Mutating a nanobody against a GP-PDE domain-containing protein

The surface covered by this binder lies on a GP-PDE domain-containing protein from Pseudomonadota. It takes in an N-terminal strand, the loop and helix that follow, and parts of neighbouring strands. The binder is a 117-residue nanobody, numbered sequentially along its chain rather than by an antibody scheme. Every structure and outcome here is computed, and none has been measured.

Target sequence: MSARTTLQSFDWRTLAIARKIAPEIETACLTSEDSNFDTVKPDASGRSPWHAGLTFAEYVGSVPKLVEAAGCAVWSANAPSLTKARIDEAHALKLKVLAWTVNDRAEMSRLIDLGVDGLITDYPDRLGKLLEERGIRWR

Starting binder: QVQLQESGGGLVQAGGSLRLSCAASGSISSIILVGWYRQAPGKQRELVAVILGDRTEYADSVKGRFTISRDNAKNTVYLQMDSLRPEDTAVYYCNAAGGGHTSLEYWGQGTQVTVSS

Modelled complex:
């Protein structure tokens, strides 16, 4: 495993175990806030079954704080859930932000302007060309 | 991109054994971690075991009874389940977590394990 490997999962229990058994691996907390698939919405107990026992109430209004508390270095969010304010908050917490799944060039451009650190796409050549045109080099 | 197919479930008496298989196909080079989860009726899904490289970890409820292993030549991860108890009755799911900016996470369709007393 290399230091550049980033493991991502919607089930943060998997990420906690991965950090325990392979501490050299960076983890990305996946979240979705889509109405048809919402990993952030708490159940009746006030918890999300995805978040390894962390309570949304302790971090009300801040998914970035929840991600940071979970021990992730990266917040990997469904693209419509991202706003400039949320991205700025994540960066203040030293988190990188990825957006998924972004295939439309105009949406790629919008998210780049909002300040994401990367995009997950089915069209990496399309993204590569856009980044080159804008003079952006993502590491 | 990646498809996961579980197999090996079935009906077994308490104290018996089963071996589950999770066969991966497609663009599997991005897979870093494979895990087994289970969900019993009316319960939340729970993590059973994970394998990452040569490293493994187990839920406390299965330690000493279950063994996760991998055959890289067959792109298959196994869950050997020994000393089965009625409480192990569940649908067992294989999960593959990938890395980098090109893949999310993949789940199989599940295989039923039923342990009768």
């Amino acid at each position: 495993m290399s230091a550049r490997t980033t493991l991502q999962s919607f089930d943060w229990r998997t990420l906690a175990i991965a950090r325990k058994i392979a501490p050299e691996i960076e983890t990305a907390c996946l979240t979705s806030e889509d109405s048809n698939f919402d990993t952030v919405k708490p159940d009746a107990s006030g918890r999300s079954p995805w978040h390894a026992g962390l309570t949304f109430a302790e971090y009300v209004g801040s998914v970035p704080k929840l991600v940071e508390a979970a021990g992730c270095a990266v917040w990997s969010a469904n693209a419509p859930s991202l706003t400039k304010a949320r991205i700025d908050e994540a960066h203040a917490l030293k988190l990188k932000v990825l957006a998924w799944t972004v295939n439309d060039r105009a949406e790629m451009s919008r998210l780049i302007d909002l300040g994401v650190d990367g995009l997950i796409t089915d069209y990496p050549d399309r993204l590569g060309k856009l980044l080159e045109e804008r003079g952006i080099r993502w590491r | 991109q990646v498809q996961l197919q579980e197999s090996g479930g079935g009906l077994v008496q308490a104290g018996g054994s089963l071996r589950l298989s999770c066969a991966a196909s497609g663009s599997i080079s991005s897979i870093i971690l494979v895990g087994w989860y289970r969900q019993a009726p009316g319960k939340q899904r729970e993590l059973v075991a994970v394998i990452l490289g040569d490293r493994t970890e187990y839920a406390d409820s299965v330690k000493g009874r279950f063994t996760i292993s991998r055959d890289n030549a067959k792109n298959t991860v196994y869950l050997q389940m020994d000393s089965l108890r009625p409480e192990d009755t569940a649908v067992y799911y294989c999960n593959a977590a990938g890395g980098g900016h090109t893949s999310l996470e993949y789940w199989g369709q599940g295989t039923q394990v039923t342990v009768s007393s």

In the starting model, the binder's CDR3 pairs with the backbone of target Thr6 and Gln8, CDR1 rests on target Leu7, and CDR2 lies along the helix bearing target Ile17 and Ile21. Each candidate carries several mutations in the binder and is compared with the template, the best design so far.

1. For Ile32Ala + Arg55Lys + Gly98Trp, predicted binding is weaker than the template's. Ala32 gives up the packing of Ile32 on target Thr5 and Leu7. Lys55 still hydrogen-bonds to the backbone of target Ile21 but lacks the arginine's salt bridge to target Glu24. Trp98 loses the backbone pairing with target Gln8. Any of these could contribute, and the template stays.

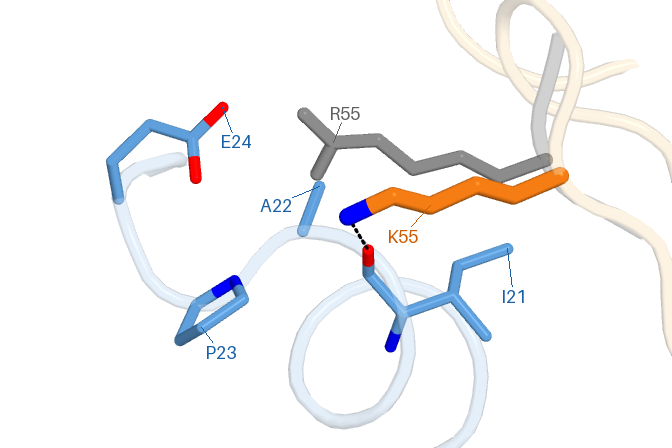
Arg55Lys is shown near target Ile21, Ala22 and Glu24, with the old side chain gray, the new one orange and target residues blue. Here and below, any dashes link polar atoms that lie close in one sampled model; some don't hold up in repeat predictions, and the text doesn't count them.

2. Leu52Ile + Gly100Ile makes the binder stickier in the model. In CDR2, Ile52 keeps target Ala18 and Ala22 and trades Ile25 for Ile21. In CDR3, Ile100 retains the backbone bond to target Thr6 and adds packing on Thr6, Gln8 and Leu98. A branched side chain suits strand geometry and probably covers surface that glycine leaves bare. Both mutations enter the template.

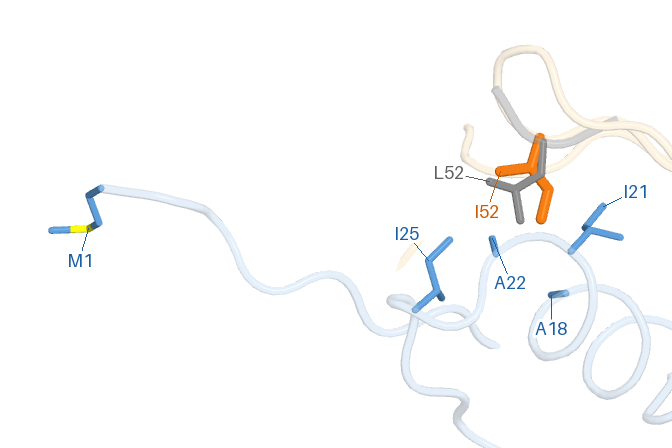
Leu52Ile is shown beside target Ala18, Ile21, Ala22 and Ile25.

3. With Thr56Ser + Glu57Asp, the predicted association seems to hold. Asp57, though shorter, preserves the salt bridge to target Lys20 and the packing on Ile17 and Ile21. Binder position 56 only grazes target Ile21 with either side chain. The template is kept.

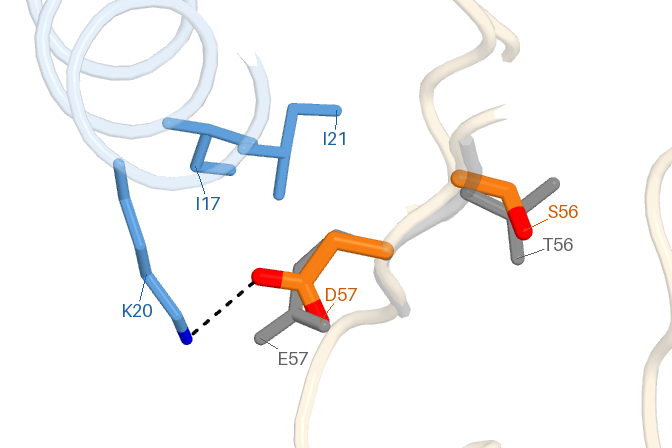
Glu57Asp and Thr56Ser are shown with target Ile17, Lys20 and Ile21.

4. Computed binding for Ile52Leu + Thr56Phe + Glu57Met falls below the template's. Restoring leucine removes the contact of position 52 with target Ile21, and Met57 keeps its packing but cannot form a salt bridge with target Lys20. Phe56 finds no real contact for its ring. The result is consistent with a preference for Ile52, without isolating it.

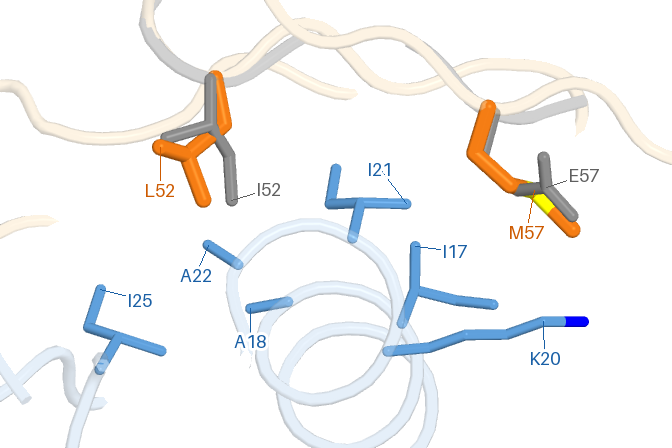
Ile52Leu and Glu57Met are shown along target Ile17, Ala18, Lys20, Ile21 and Ala22.

5. Ile32Val + Arg55Trp leaves the modelled binder much less sticky. Val32 keeps target Leu7 but exchanges Thr5 for Met1. Trp55 still lies on target Ile21, yet loses the backbone hydrogen bond, the packing on Ala22 and the salt bridge to Glu24. Framework contacts shift too, with binder Leu47 leaving target Ile17. Bulk alone seems a poor substitute for arginine's reach and charge.

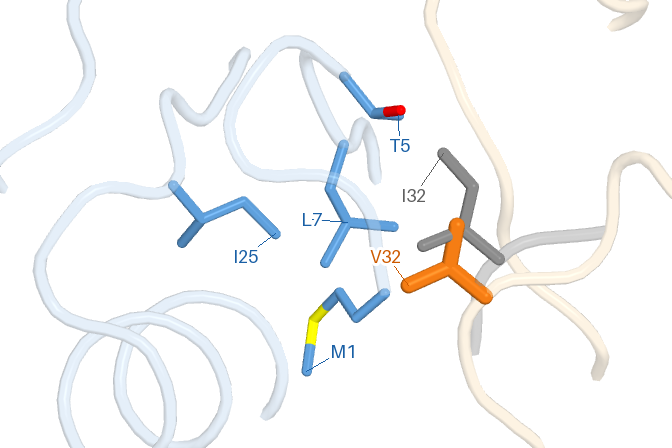
Ile32Val is shown near target Met1, Thr5 and Leu7.

6. With Ile100Ser + Thr102Leu, the association is predicted to deteriorate. Small, polar Ser100 loses both the backbone bond to target Thr6 and the packing on Thr6, Gln8 and Leu98. Leu102, like the threonine before it, hardly reaches the target. The contacts point to position 100 as the likelier cause.

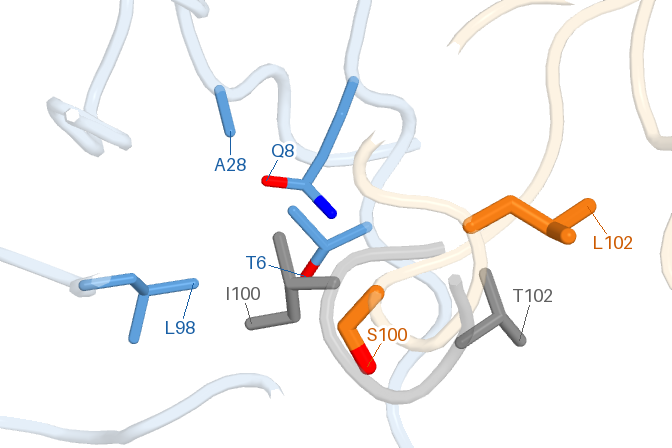
Ile100Ser and Thr102Leu are shown with target Thr6, Gln8, Ala28 and Leu98.

7. The prediction for Ile52Asp + Gly98Arg + Ile100Lys is a large loss of binding. No reliable pose emerges, so the new contacts cannot be read. Charges replace two isoleucines that pack on largely nonpolar target surface, around Ala18 and around Leu98. The cost of stripping water from those charges is a plausible explanation, and the part played by Arg98 is unknown.

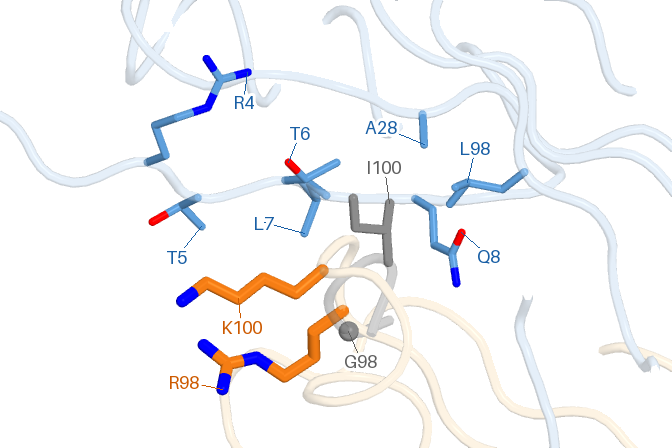
Ile100Lys and Gly98Arg are shown near target Thr6, Leu7, Gln8 and Leu98.

8. Leu33Phe + Val50Ala + His101Lys makes the binder far less sticky by prediction. Phe33 meets the same target residues as leucine, Leu7 and Thr14, while Ala50 largely withdraws from target Ile17. Lys101 finds no steady partner, though the histidine had little contact either. Binder Leu104 also leaves target Phe10. Poorer nonpolar packing may contribute, but these changes hardly explain so large a drop.

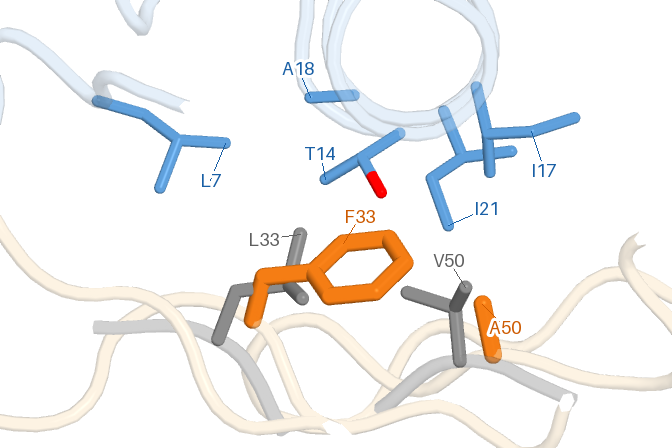
Leu33Phe and Val50Ala are shown against target Leu7, Thr14 and Ile17.

9. With Arg55Val + Ser103Asn + Leu104Phe, the modelled association weakens. Val55 retains only the packing on target Ile21, so the polar bonds of Arg55 are again missing. Phe104 occupies the same patch as leucine, on target Phe10, Leu30 and Trp100, and Asn103 stays peripheral. Binder Glu105 also loses its hydrogen bond to the backbone of target Phe10.

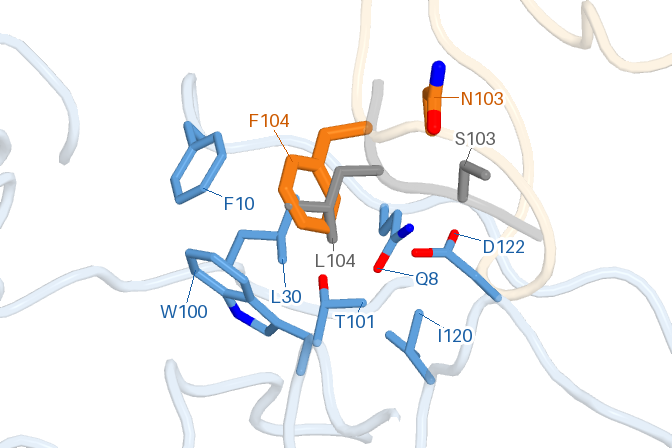
Leu104Phe and Ser103Asn are shown with target Gln8, Phe10, Leu30 and Trp100.

10. For Ile32Trp + Glu105Met, computed binding is a step down from the template. Trp32 merely brushes target Leu7, and binder Leu33 slips off that residue too, suggesting that the large ring fits poorly. Met105 has no steady contact, whereas glutamate hydrogen-bonds to target Ser9 and the backbone of Phe10.

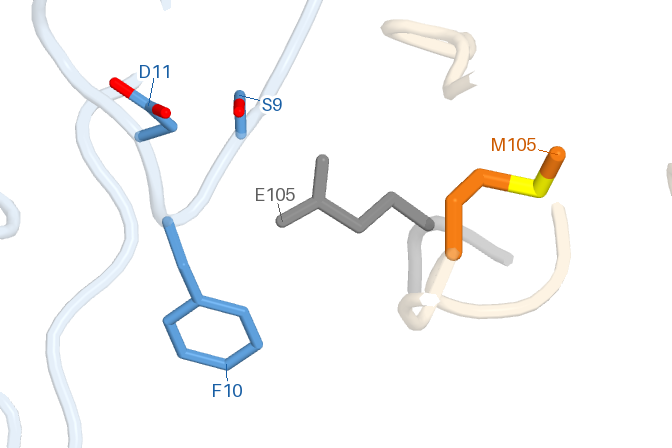
Glu105Met is shown beside target Ser9, Phe10 and Asp11.

11. Leu33Met + Ser103Tyr lowers the binder's predicted stickiness. Met33 keeps target Leu7 and Thr14, and Tyr103 only skims target Gln8, Thr101 and Ile120. The losses appear elsewhere, as binder Val50 leaves target Ile17 and binder Leu104 leaves target Leu30. The mutations may unsettle packing at a distance.

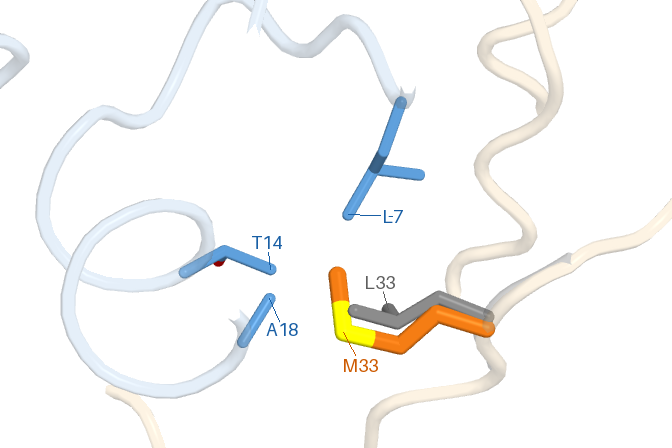
Leu33Met is shown with target Leu7, Thr14 and Ala18.

12. With Gly99Lys + Ser103Arg + Glu105Asp, the computed association stays about level. Lys99 and Arg103 each gain a backbone hydrogen bond with target Gln8, while the shorter Asp105 loses the bonds to target Ser9 and Phe10. Gains and losses may cancel, or these bonds may count for little. Nothing is carried forward.

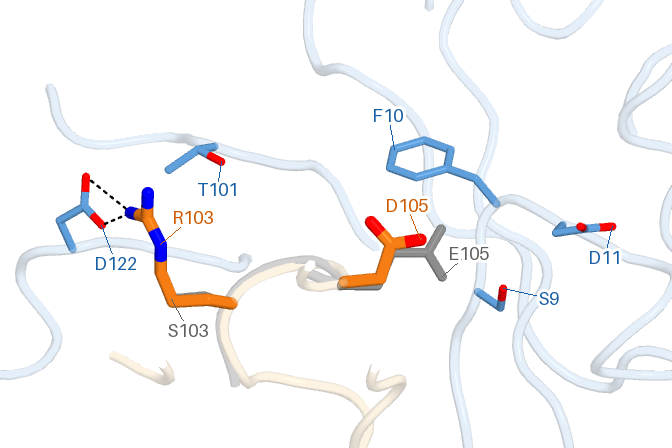
Glu105Asp and Ser103Arg are shown near target Ser9, Phe10, Asp11 and Asp122.

13. Predicted binding for Leu33Trp + Leu104Val lies far below the template's. Val104 loses the whole patch of target Phe10, Leu30 and Trp100, probably because it is too short. Trp33 extends to target Ile17, but binder Leu47 loses that residue, and the framework's Tyr37 and Arg45 lose contacts as well. Crowding at one site may compound a gap at the other.

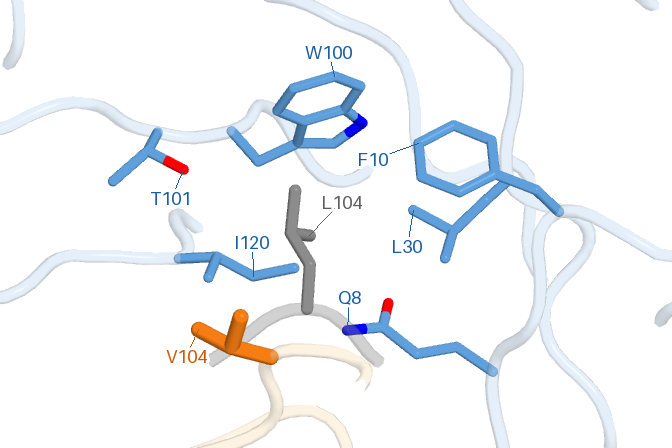
Leu104Val is shown facing target Phe10, Leu30 and Trp100.

14. Ile32Leu + Leu33Ile + Thr102Ser renders the binder less sticky in the model. The swapped CDR1 residues still meet target Thr5, Leu7 and Thr14, and Ser102 remains marginal. The contacts do not explain the loss, although the position of a side chain's branch may affect how closely it fits.

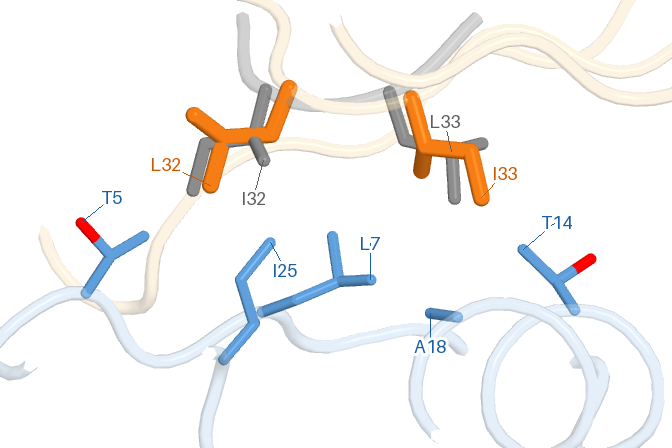
Ile32Leu and Leu33Ile are shown with target Thr5, Leu7 and Thr14.

15. With His101Gly + Thr102Pro + Ser103Pro, the predicted association improves. Gly101 makes a backbone hydrogen bond to target Gln8, and Pro102 packs on target Ile120 and Thr121, which threonine did not. Pro103 scarcely meets the target. Binder Ile100 also reaches target Ile120, while binder Glu105 releases target Ser9. A flexible glycine followed by rigid prolines may set the loop in a suitable turn. All three mutations join the template.

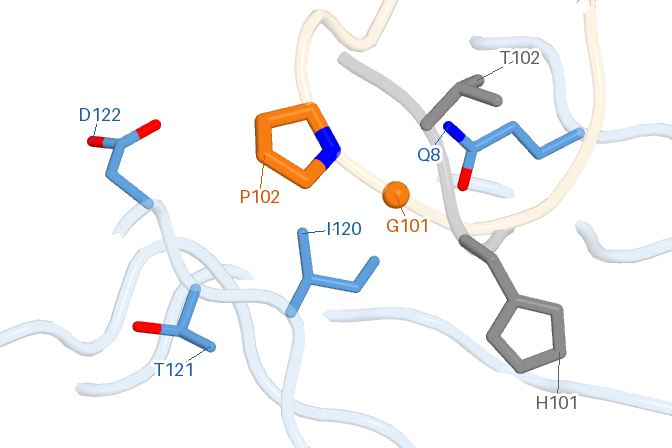
Thr102Pro and His101Gly are shown near target Gln8, Ile120 and Thr121, with the old binder laid onto the new pose.

16. For Glu57Trp + Gly98Lys + Gly99Asn, the computed result is a gain in binding. Trp57 gives up the salt bridge to target Lys20 and sets a broad ring on Ile17 and Ile21, so that bridge appears dispensable. Lys98 preserves the backbone pairing with target Gln8, and Asn99 bonds to the backbone of target Thr6 in place of glycine's bond to Gln8. Binder Ile100 trades target Gln8 for Ala28, and binder Leu104 gains a backbone bond to Gln8. The credit cannot be divided, and all three are carried forward.

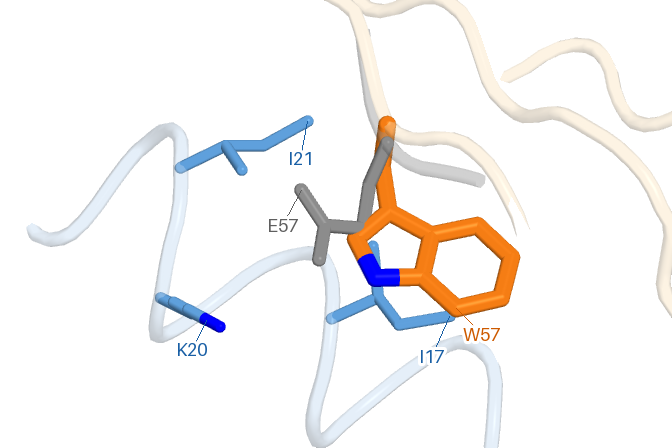
Glu57Trp is shown against target Ile17, Lys20 and Ile21.

17. Thr56Gly + Ala97Asn + Pro103Gln makes the modelled binder less sticky. Asn97 gains a hydrogen bond to target Ser9, and positions 56 and 103 remain at the margin. Binder Leu104, however, loses its backbone bond to target Gln8 and its packing on Ile120. Removing the proline or enlarging residue 97 may disturb the loop, and the template stays.

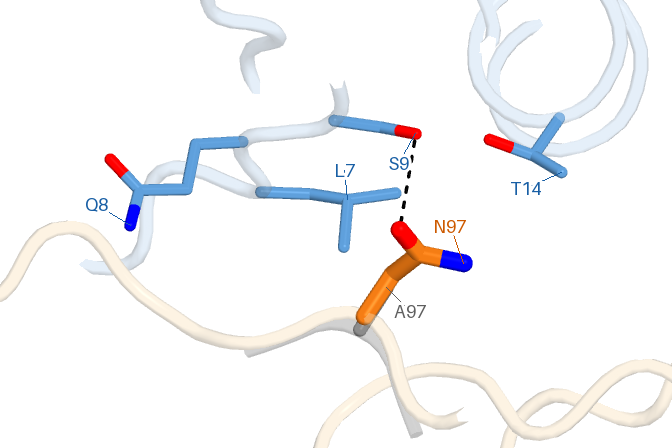
Ala97Asn is shown near target Leu7, Gln8, Ser9 and Thr14.

The best design overall is candidate 16, which carries Leu52Ile + Glu57Trp + Gly98Lys + Gly99Asn + Gly100Ile + His101Gly + Thr102Pro + Ser103Pro. It is predicted to bind far better than the starting binder, with a confidently modelled interface.

Final binder: QVQLQESGGGLVQAGGSLRLSCAASGSISSIILVGWYRQAPGKQRELVAVIIGDRTWYADSVKGRFTISRDNAKNTVYLQMDSLRPEDTAVYYCNAAKNIGPPLEYWGQGTQVTVSS

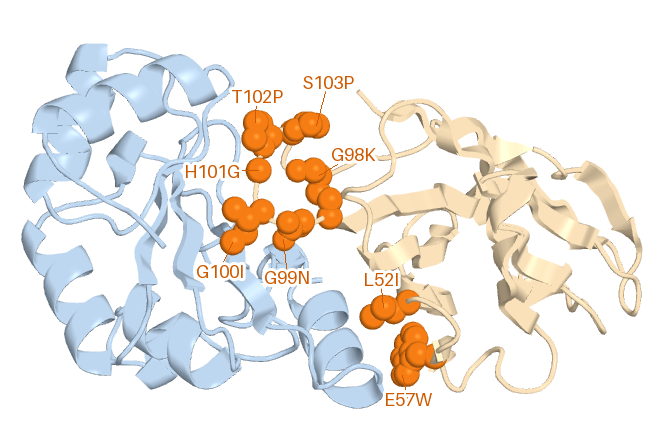
The final complex is shown with the target pale blue, the binder pale orange and the side chains that differ from the start as orange spheres.

The predictions favor a binder that pairs its CDR3 backbone with target Thr6 and Gln8 and places nonpolar side chains alongside. Binder Ile100 covers target Ala28, Leu98 and Ile120, and Leu104 covers target Phe10, Leu30 and Trp100, with Gly101, Pro102 and Pro103 linking the two. In CDR1, Ile32 and Leu33 are favored over target Leu7, since every candidate that replaces either fares worse.

Along the target helix, the predictions favor nonpolar Val50, Ile52 and Trp57 in the binder, against target Ile17, Ala18 and Ile21. They also favor binder Arg55, which both caps the backbone of target Ile21 and pairs with Glu24. The framework's Tyr37, Arg45 and Leu47 add contacts but are never varied.

Because mutations always come in groups, each preference is an inference. The predictions argue against charged or small polar residues at binder positions 52 and 100, shorter side chains at 50 and 104, aromatic bulk at 32 and 33, and any of the tested replacements for Arg55.